Designing a small binder against 4-hydroxybenzoyl-CoA thioesterase, one trial at a time

The target is 4-hydroxybenzoyl-CoA thioesterase from Pseudomonadota, an enzyme that splits a thioester bond; the sequence may be one domain of it. Everything said here about structure or binding is computed, and nothing has been measured.

Target sequence: MSHFAMQQKVLFQHCDPAGIVFYPRYFEMINAVVEQWFEESLNESFAAIIVAGDGVPTRRIDTDFPRPSRLGETLTFTLDVARLGRSSLDLRIAATCGGEARLNAELTLVRIARADGRPKPWPDAIVDVIESLPASPLGSSLSSSFNKEPSHGKG

Starting binder: GPDYLSKEEMVRVIDKLAAKYPGGEAAREQMRESMRKQVDENYDIIKKDPISQKRMKEILEED

Structure prediction before any mutation:
Amino acid sequence: MSHFAMQQKVLFQHCDPAGIVFYPRYFEMINAVVEQWFEESLNESFAAIIVAGDGVPTRRIDTDFPRPSRLGETLTFTLDVARLGRSSLDLRIAATCGGEARLNAELTLVRIARADGRPKPWPDAIVDVIESLPASPLGSSLSSSFNKEPSHGKG
Amino acid sequence: GPDYLSKEEMVRVIDKLAAKYPGGEAAREQMRESMRKQVDENYDIIKKDPISQKRMKEILEED
């Protein structure tokens, strides 16, 4: 079982003129999954994080788009925690339509203080929730982008 | 560079797609508005997607 799941319908706003999801719109859909997970599962909404003077920027994201998604399809997004660091969080997010893979993403979030941009540790309450999650089937794999180096185009 | 569709050609694709959309005129207008905004804001990225380019060219050629 995934740690979190939600459905999102492909709307006009997600699509290019071909009725195919324009790829940057997937990042908005991914952000919606992460935001909803924080609110429903971690009990700290993005709004509360911002009011506290913090932020949770994405430090990196690696995506694969196996097949295009089309206007009117309903995508099932799943989220699994791959690794919890002191101030960072590695997530795997997938989207399927009728069981067919449409997106695979691995992302790293970092909790920061917005005043100086410095990392700060996750609150104990969040750590407790994440450490109580069951083992993900994907979390036992050694073959993920979180573990792979090097890339040719080092940035 | 490559022979990318122009913004004007993409608007014609949108109009063709909306004309056959089954959801009624309000939905067709929303489709046109949303997709035109996407082209206006993101033309340089959209034009380079080969899957979308192939599909848009097919739509332009349909009658």

The binder is a 63-residue minibinder with three helices. In its modelled pose it sits on a patch built from the target's Phe12 to Phe22 stretch, with the neighbouring Tyr23 and Arg70 at the edges. From helix 1, Met10, Val13 and Ile14 rest against the target's Pro17. Tyr21, in the loop that follows, meets the target's Phe12, as do Gln30, Met31 and Ser34 on helix 2. Further along helix 2, Gln38 hydrogen-bonds to the backbone of target Gln13 and touches Phe22, Val39 reaches Pro17, Asn42 and Ile45 lie on Phe22, and Ile45 also touches Tyr23. Ile46 covers Asp16, Pro17 and Phe22. On helix 3, Ser52 hydrogen-bonds to target Asp16, while Arg55 and Met56 lie over Ala18, with Met56 touching Pro17 too. Two spots look uneasy: binder Asp49 is near target Asp16, and binder Arg55 is near target Arg70, each a pair of matching charges.

Each trial below changes the running best, which is the starting design at first. A mutation is carried forward only when its trial is predicted to beat the running best. Try to answer each question before reading on.

Trial 1. Gln30 is on helix 2. Would you expect Q30E to help this binder engage the target? Prediction: No, it should hinder engagement severely, and the running best stands. Gln30 lies against the target's Phe12. The model of the Glu30 version is too uncertain for its contacts to be read. A likely reason is charge: glutamate is about the size of glutamine but negative, and a charge gains little from an aromatic neighbour.

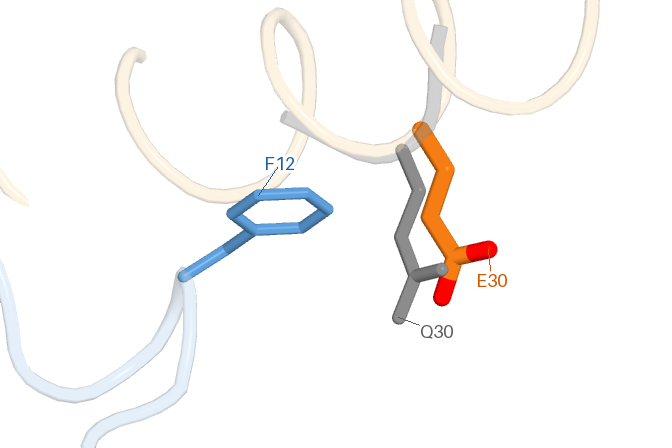
Q30E, with the old side chain in gray, the new one in orange and target Phe12 in blue, the variant being laid onto the earlier design's pose. Each close-up shows one of several predicted models, with close polar atoms joined by dashes; the text goes by what most predictions agree on, which may be fewer bonds.

Trial 2. Ile14 is on helix 1. Could I trouble you to assess whether I14M turns this binder into a better or a worse binder? Prediction: A much worse binder, so Ile14 stays. Ile14 sits against the target's Pro17, and the Met14 version has no pose reliable enough to show what replaces that contact. Both side chains are hydrophobic, so polarity is not the issue; perhaps the different shape of methionine suits this spot poorly.

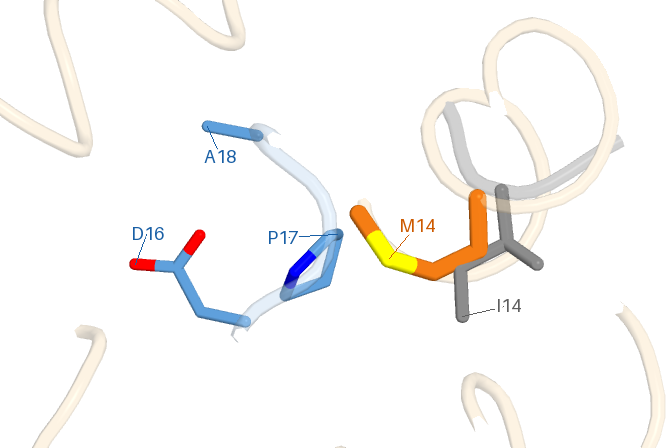
I14M near target residues Asp16, Pro17 and Ala18, the variant being laid onto the earlier design's pose.

Trial 3. Ile46 is on helix 2. True or false: I46F would cost the binder some of its binding to the target. Prediction: True, binding is lost, and the mutation is dropped. Phe46 still covers target Asp16, Pro17 and Phe22, just as Ile46 does. Around it, Met31 gains target Leu71, Met35 gains Pro17 and Ile59 gains Ala18, while Val13 loses Pro17 and Gln38 loses Phe22. The larger ring may push its neighbours into a less favourable arrangement, though the contacts alone do not settle it.

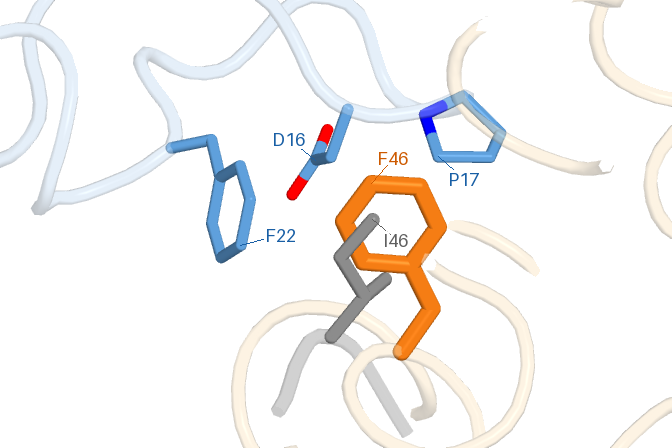
I46F beside target residues Asp16, Pro17 and Phe22.

Trial 4. Ala27 is on helix 2, near the edge of the interface. Is A27E likely to strengthen binding? Prediction: No, probably neutral, and the running best is kept. Ala27 only grazes the target's Phe12, and Glu27 does the same. With so little contact before or after, there is probably little for the new size and charge to change.

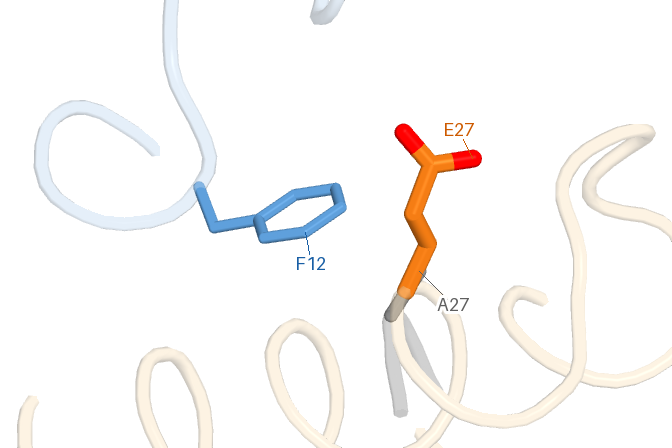
A27E near target Phe12.

Trial 5. Arg55 is on helix 3. Does R55I improve binding to the target? Prediction: Yes, by a large margin, and Ile55 joins the running best. Arg55 touches target Ala18 but also places its positive charge near that of target Arg70. Ile55 keeps Ala18, adds Ile20, and carries no charge. Elsewhere, Ser34 gains hydrogen bonds to the backbone of target Phe12 and Gln13, and Gln38 gains one to the backbone of Cys15. Losing the repulsion while gaining hydrophobic contact is a plausible source of the improvement.

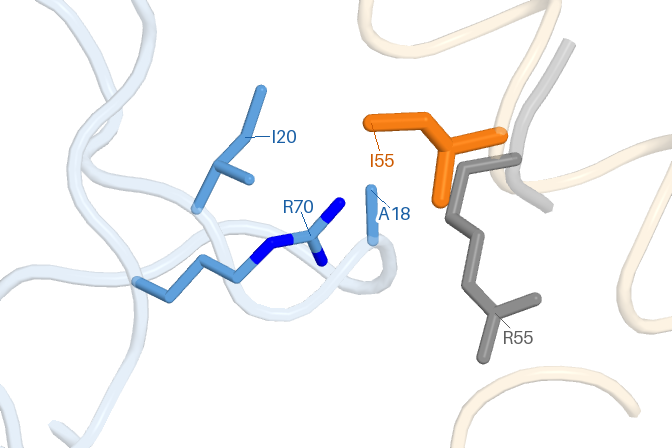
R55I among target residues Ala18, Ile20 and Arg70.

Trial 6. Tyr21 is in the loop between helices 1 and 2. Imagine a version of this binder that differs from the running best only by Y21F. How would its affinity for the target compare? Prediction: Far lower affinity than the reference, so Tyr21 remains. Tyr21 lies on the target's Phe12, and the Phe21 model is not dependable enough to show whether that contact survives. The mutation removes just a hydroxyl group, which suggests that the group matters, but no hydrogen bond to the target is seen for it, so the contacts do not explain the loss.

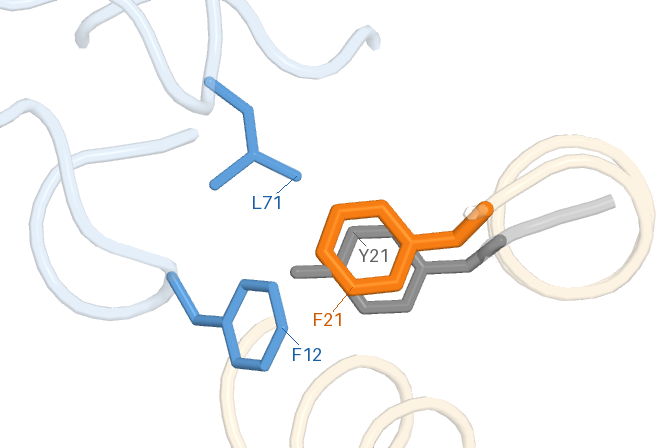
Y21F near target residues Phe12 and Leu71.

Trial 7. Met56 is on helix 3. Would you expect M56F to help this binder engage the target? Prediction: No, it should hinder engagement badly, and Met56 is kept. Met56 covers target Pro17 and Ala18, and the Phe56 version settles into no trustworthy pose. Both residues are hydrophobic, so the rigid ring may simply fit less well here than methionine's flexible chain.

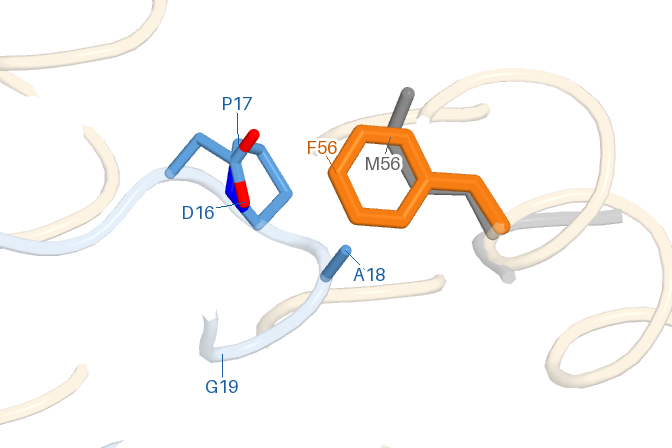
M56F near target residues Asp16, Pro17, Ala18 and Gly19, the variant being laid onto the earlier design's pose.

Trial 8. Two mutations arrive together, V13T on helix 1 and Q38N on helix 2. Could I trouble you to assess whether V13T with Q38N turns this binder into a better or a worse binder? Prediction: A better binder, and both mutations enter the running best. Thr13 still rests on target Pro17, as Val13 does. Asn38 keeps everything Gln38 has: hydrogen bonds to the backbone of target Gln13 and Cys15, another to Arg25, and contact with Phe22. Both changes are mild, since threonine is close to valine in size and asparagine keeps glutamine's amide on a shorter chain. The unchanged contacts do not show where the gain comes from, or which mutation brings it.

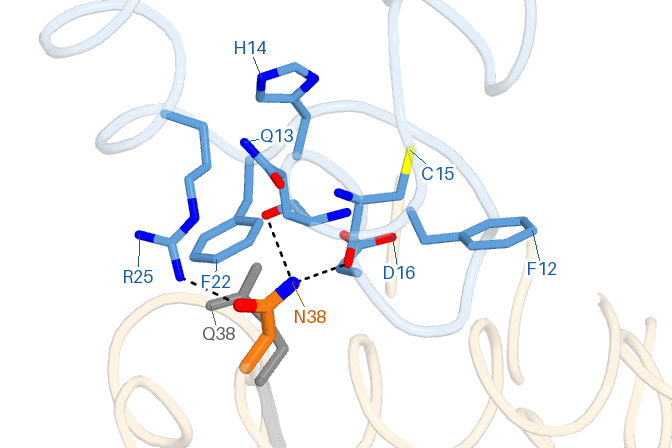
Q38N among target residues Phe12, Gln13, His14, Cys15, Asp16, Phe22 and Arg25.

Trial 9. Two helix 2 positions change, N38Q and I45E. True or false: N38Q with I45E would cost the binder some of its binding to the target. Prediction: True, a great deal of binding is lost, and neither mutation is kept. Asn38 holds the hydrogen bonds just described, and Ile45 lies on target Tyr23 and Pro24. No convincing pose emerges for the double mutant. Gln38 served in an earlier running best, so the charge that I45E puts in a hydrophobic spot is the likelier burden, though the pair cannot be separated here.

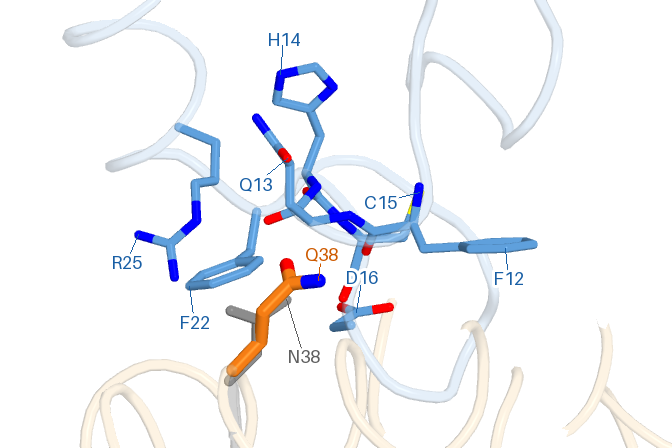
N38Q among target residues Phe12, Gln13, His14, Cys15, Asp16, Phe22 and Arg25, the variant being laid onto the earlier design's pose.

Trial 10. Here the loop mutation Y21M is joined by I46A on helix 2. Is Y21M with I46A likely to strengthen binding? Prediction: No, it probably weakens it greatly, and the running best stands. Tyr21 now touches both Phe12 and Leu71 of the target, while Ile46 covers Asp16, Pro17 and Phe22. The new contacts cannot be read with any confidence. One mutation removes an aromatic ring and the other shrinks a hydrophobic side chain, so either or both could be responsible.

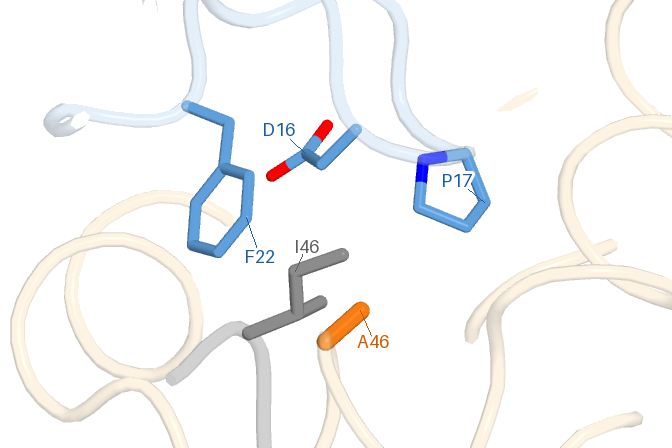
I46A near target residues Asp16, Pro17 and Phe22.

Trial 11. Ile46 changes again, this time alone. Does I46D improve binding to the target? Prediction: No, it makes binding much worse, and Ile46 stays. Ile46 covers target Asp16, Pro17 and Phe22, and the model gives no firm placement for Asp46. The probable reason is that aspartate swaps a hydrophobic surface for a negative charge, in a spot that already faces the target's own negative Asp16.

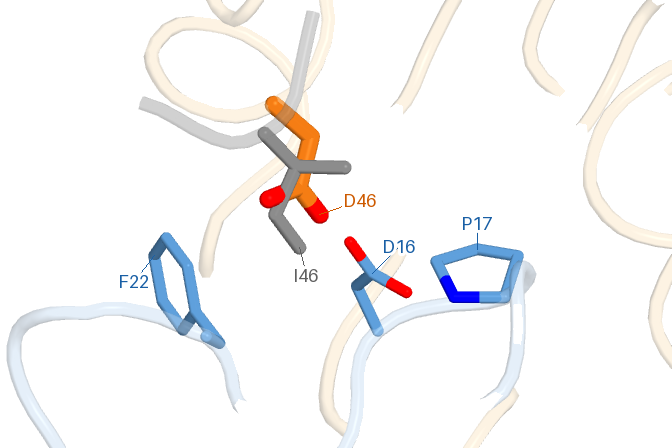
I46D near target residues Asp16, Pro17 and Phe22.

Trial 12. Two larger aromatic side chains come in, Y21W and I46Y. Imagine a version of this binder that differs from the running best only by Y21W and I46Y. How would its affinity for the target compare? Prediction: Far lower affinity than the reference, so both are dropped. Trp21 still meets target Phe12 and Leu71, and Tyr46 still meets Asp16, Pro17 and Phe22. Nearby, Leu17 gains Ala18 and Met35 gains Phe12 and Pro17, but Thr13 loses Pro17 and Asn38 loses Phe22. The added bulk may disturb these neighbours, and the two mutations cannot be told apart.

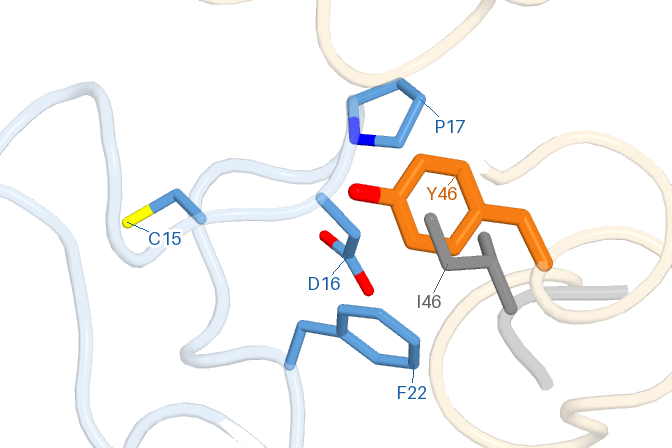
I46Y among target residues Cys15, Asp16, Pro17 and Phe22.

Trial 13. Two polar positions on helix 2 change, S34D and N42Q. Would you expect S34D with N42Q to help this binder engage the target? Prediction: No, engagement seems unaffected, and the running best is kept. Ser34 touches target Phe12; Asp34 does too and adds Gln13. Asn42 and Gln42 both touch Phe22. The surviving contacts fit a neutral result, although two opposing effects could also cancel.

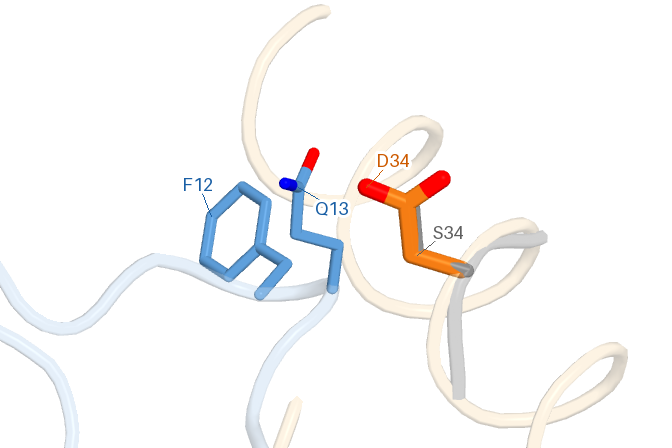
S34D near target residues Phe12 and Gln13.

Trial 14. Met56 on helix 3 is tried with another hydrophobic side chain. Could I trouble you to assess whether M56L turns this binder into a better or a worse binder? Prediction: A much worse binder, so Met56 remains. Leu56 still touches target Pro17 and Ala18, but Thr13, over on helix 1, loses Pro17. Leucine is shorter and branched, so it may not fill the space as methionine does. The small change in contacts does not fully account for so large a drop.

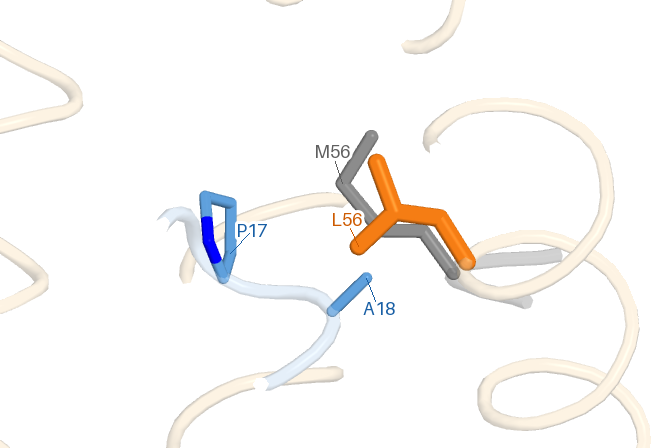
M56L near target residues Pro17 and Ala18.

Trial 15. M31L and I45E come together on helix 2. True or false: M31L with I45E would cost the binder some of its binding to the target. Prediction: True, much binding is lost, and neither is carried forward. Met31 lies on target Phe12 and Ile45 on Tyr23 and Pro24; where their replacements would sit is unclear from the model. M31L stays within hydrophobic chemistry, whereas I45E again brings a charge to a hydrophobic contact, which makes it the stronger suspect without proving it.

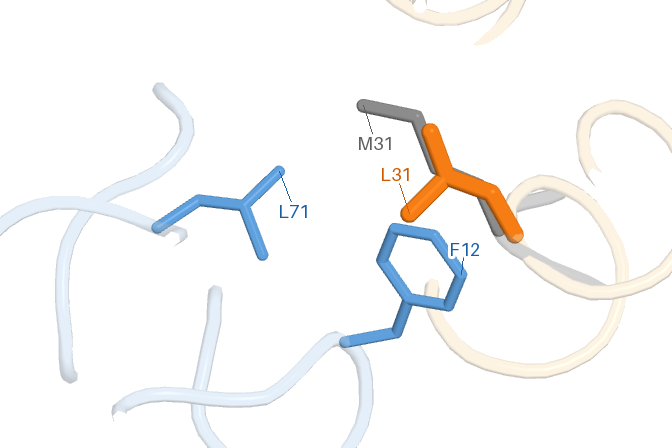
M31L near target residues Phe12 and Leu71, the variant being laid onto the earlier design's pose.

Trial 16. Two residues at the rim of the interface change, L17I on helix 1 and I59T on helix 3. Is L17I with I59T likely to strengthen binding? Prediction: No, it probably weakens it greatly, and the running best is unchanged. Leu17 has only faint contact with target Pro17, Ala18 and Gly19, and Ile17 keeps just traces at Pro17 and Gly19. Ile59 brushes Pro17, while Thr59 has no lasting contact. Thr13 also loses Pro17. Threonine's polarity may cost some hydrophobic cover, but such light contacts do not explain the size of the loss, nor which mutation drives it.

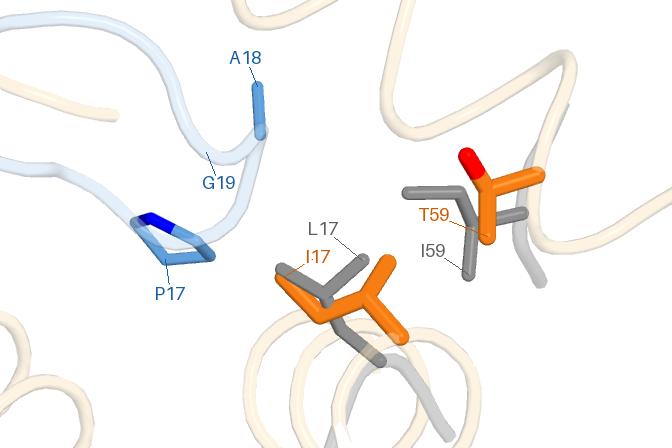
L17I and I59T near target residues Pro17, Ala18 and Gly19.

Trial 17. Ile14 on helix 1 is tested once more. Does I14L improve binding to the target? Prediction: No, it makes binding far worse, and Ile14 is kept. Leu14 rests on target Pro17 exactly as Ile14 does, so the contacts offer no explanation. Leucine matches isoleucine in size and polarity and differs in where it branches, which hints that shape matters here.

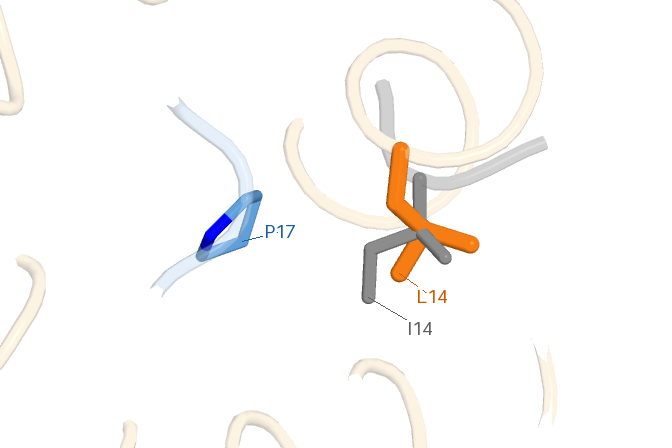
I14L near target Pro17.

Trial 18. E41P on helix 2 is paired with M56L on helix 3. Imagine a version of this binder that differs from the running best only by E41P and M56L. How would its affinity for the target compare? Prediction: Far lower affinity than the reference, and neither mutation is kept. Glu41 has no lasting contact with the target, while Met56 covers Pro17 and Ala18; the altered model is too uncertain to compare. M56L alone is already predicted to be very harmful. Proline commonly disrupts helices, so E41P may add to the damage, but its share is unknown.

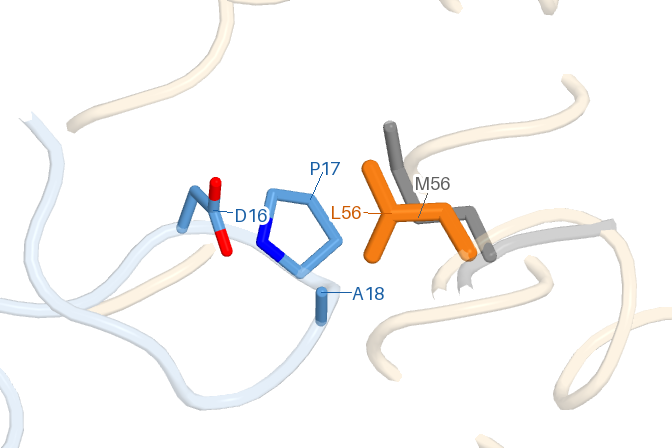
M56L near target residues Asp16, Pro17 and Ala18, the variant being laid onto the earlier design's pose.

The overall best is therefore the running best from Trial 8, which carries R55I, V13T and Q38N and is predicted to bind far better than the starting design.

Final binder: GPDYLSKEEMVRTIDKLAAKYPGGEAAREQMRESMRKNVDENYDIIKKDPISQKIMKEILEED

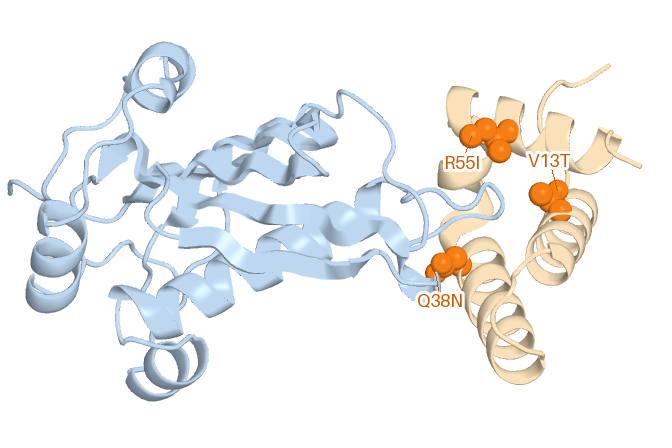
The whole final complex, with the target in pale blue, the binder in pale orange and the side chains that differ from the start as orange spheres.

What does this target want from a binder? The predictions favor a mostly hydrophobic surface centred on the target's Pro17, flanked by Phe12 on one side and Phe22 on the other. At binder position 14 they favor isoleucine, since methionine and leucine both fare far worse. At 56 they favor methionine over phenylalanine or leucine. At 46 they favor isoleucine: phenylalanine is worse, aspartate far worse, and alanine and tyrosine fail in company with other mutations. At 21 tyrosine looks important, because even phenylalanine is far worse.

Near the target's Arg70, an uncharged hydrophobic side chain at 55 is favored over a positive one, and this is the clearest single gain. At 38, a side-chain amide can hydrogen-bond to the backbone of Gln13 and Cys15 and to Arg25; asparagine is in the best design, though its benefit is not separated from that of threonine at 13. Position 30 favors neutral glutamine over glutamate.

The predictions advise against placing charge in the hydrophobic contacts. That is clear for aspartate at 46, and only suspected for glutamate at 45, which was never tried alone. Charge is not ruled out everywhere, since glutamate at 27 looks neutral, as does aspartate at 34 alongside glutamine at 42. Finally, keeping a contact is no guarantee: leucine at 14 and at 56 still touches the same target residues as the side chain it replaces, yet both are predicted to bind far less well.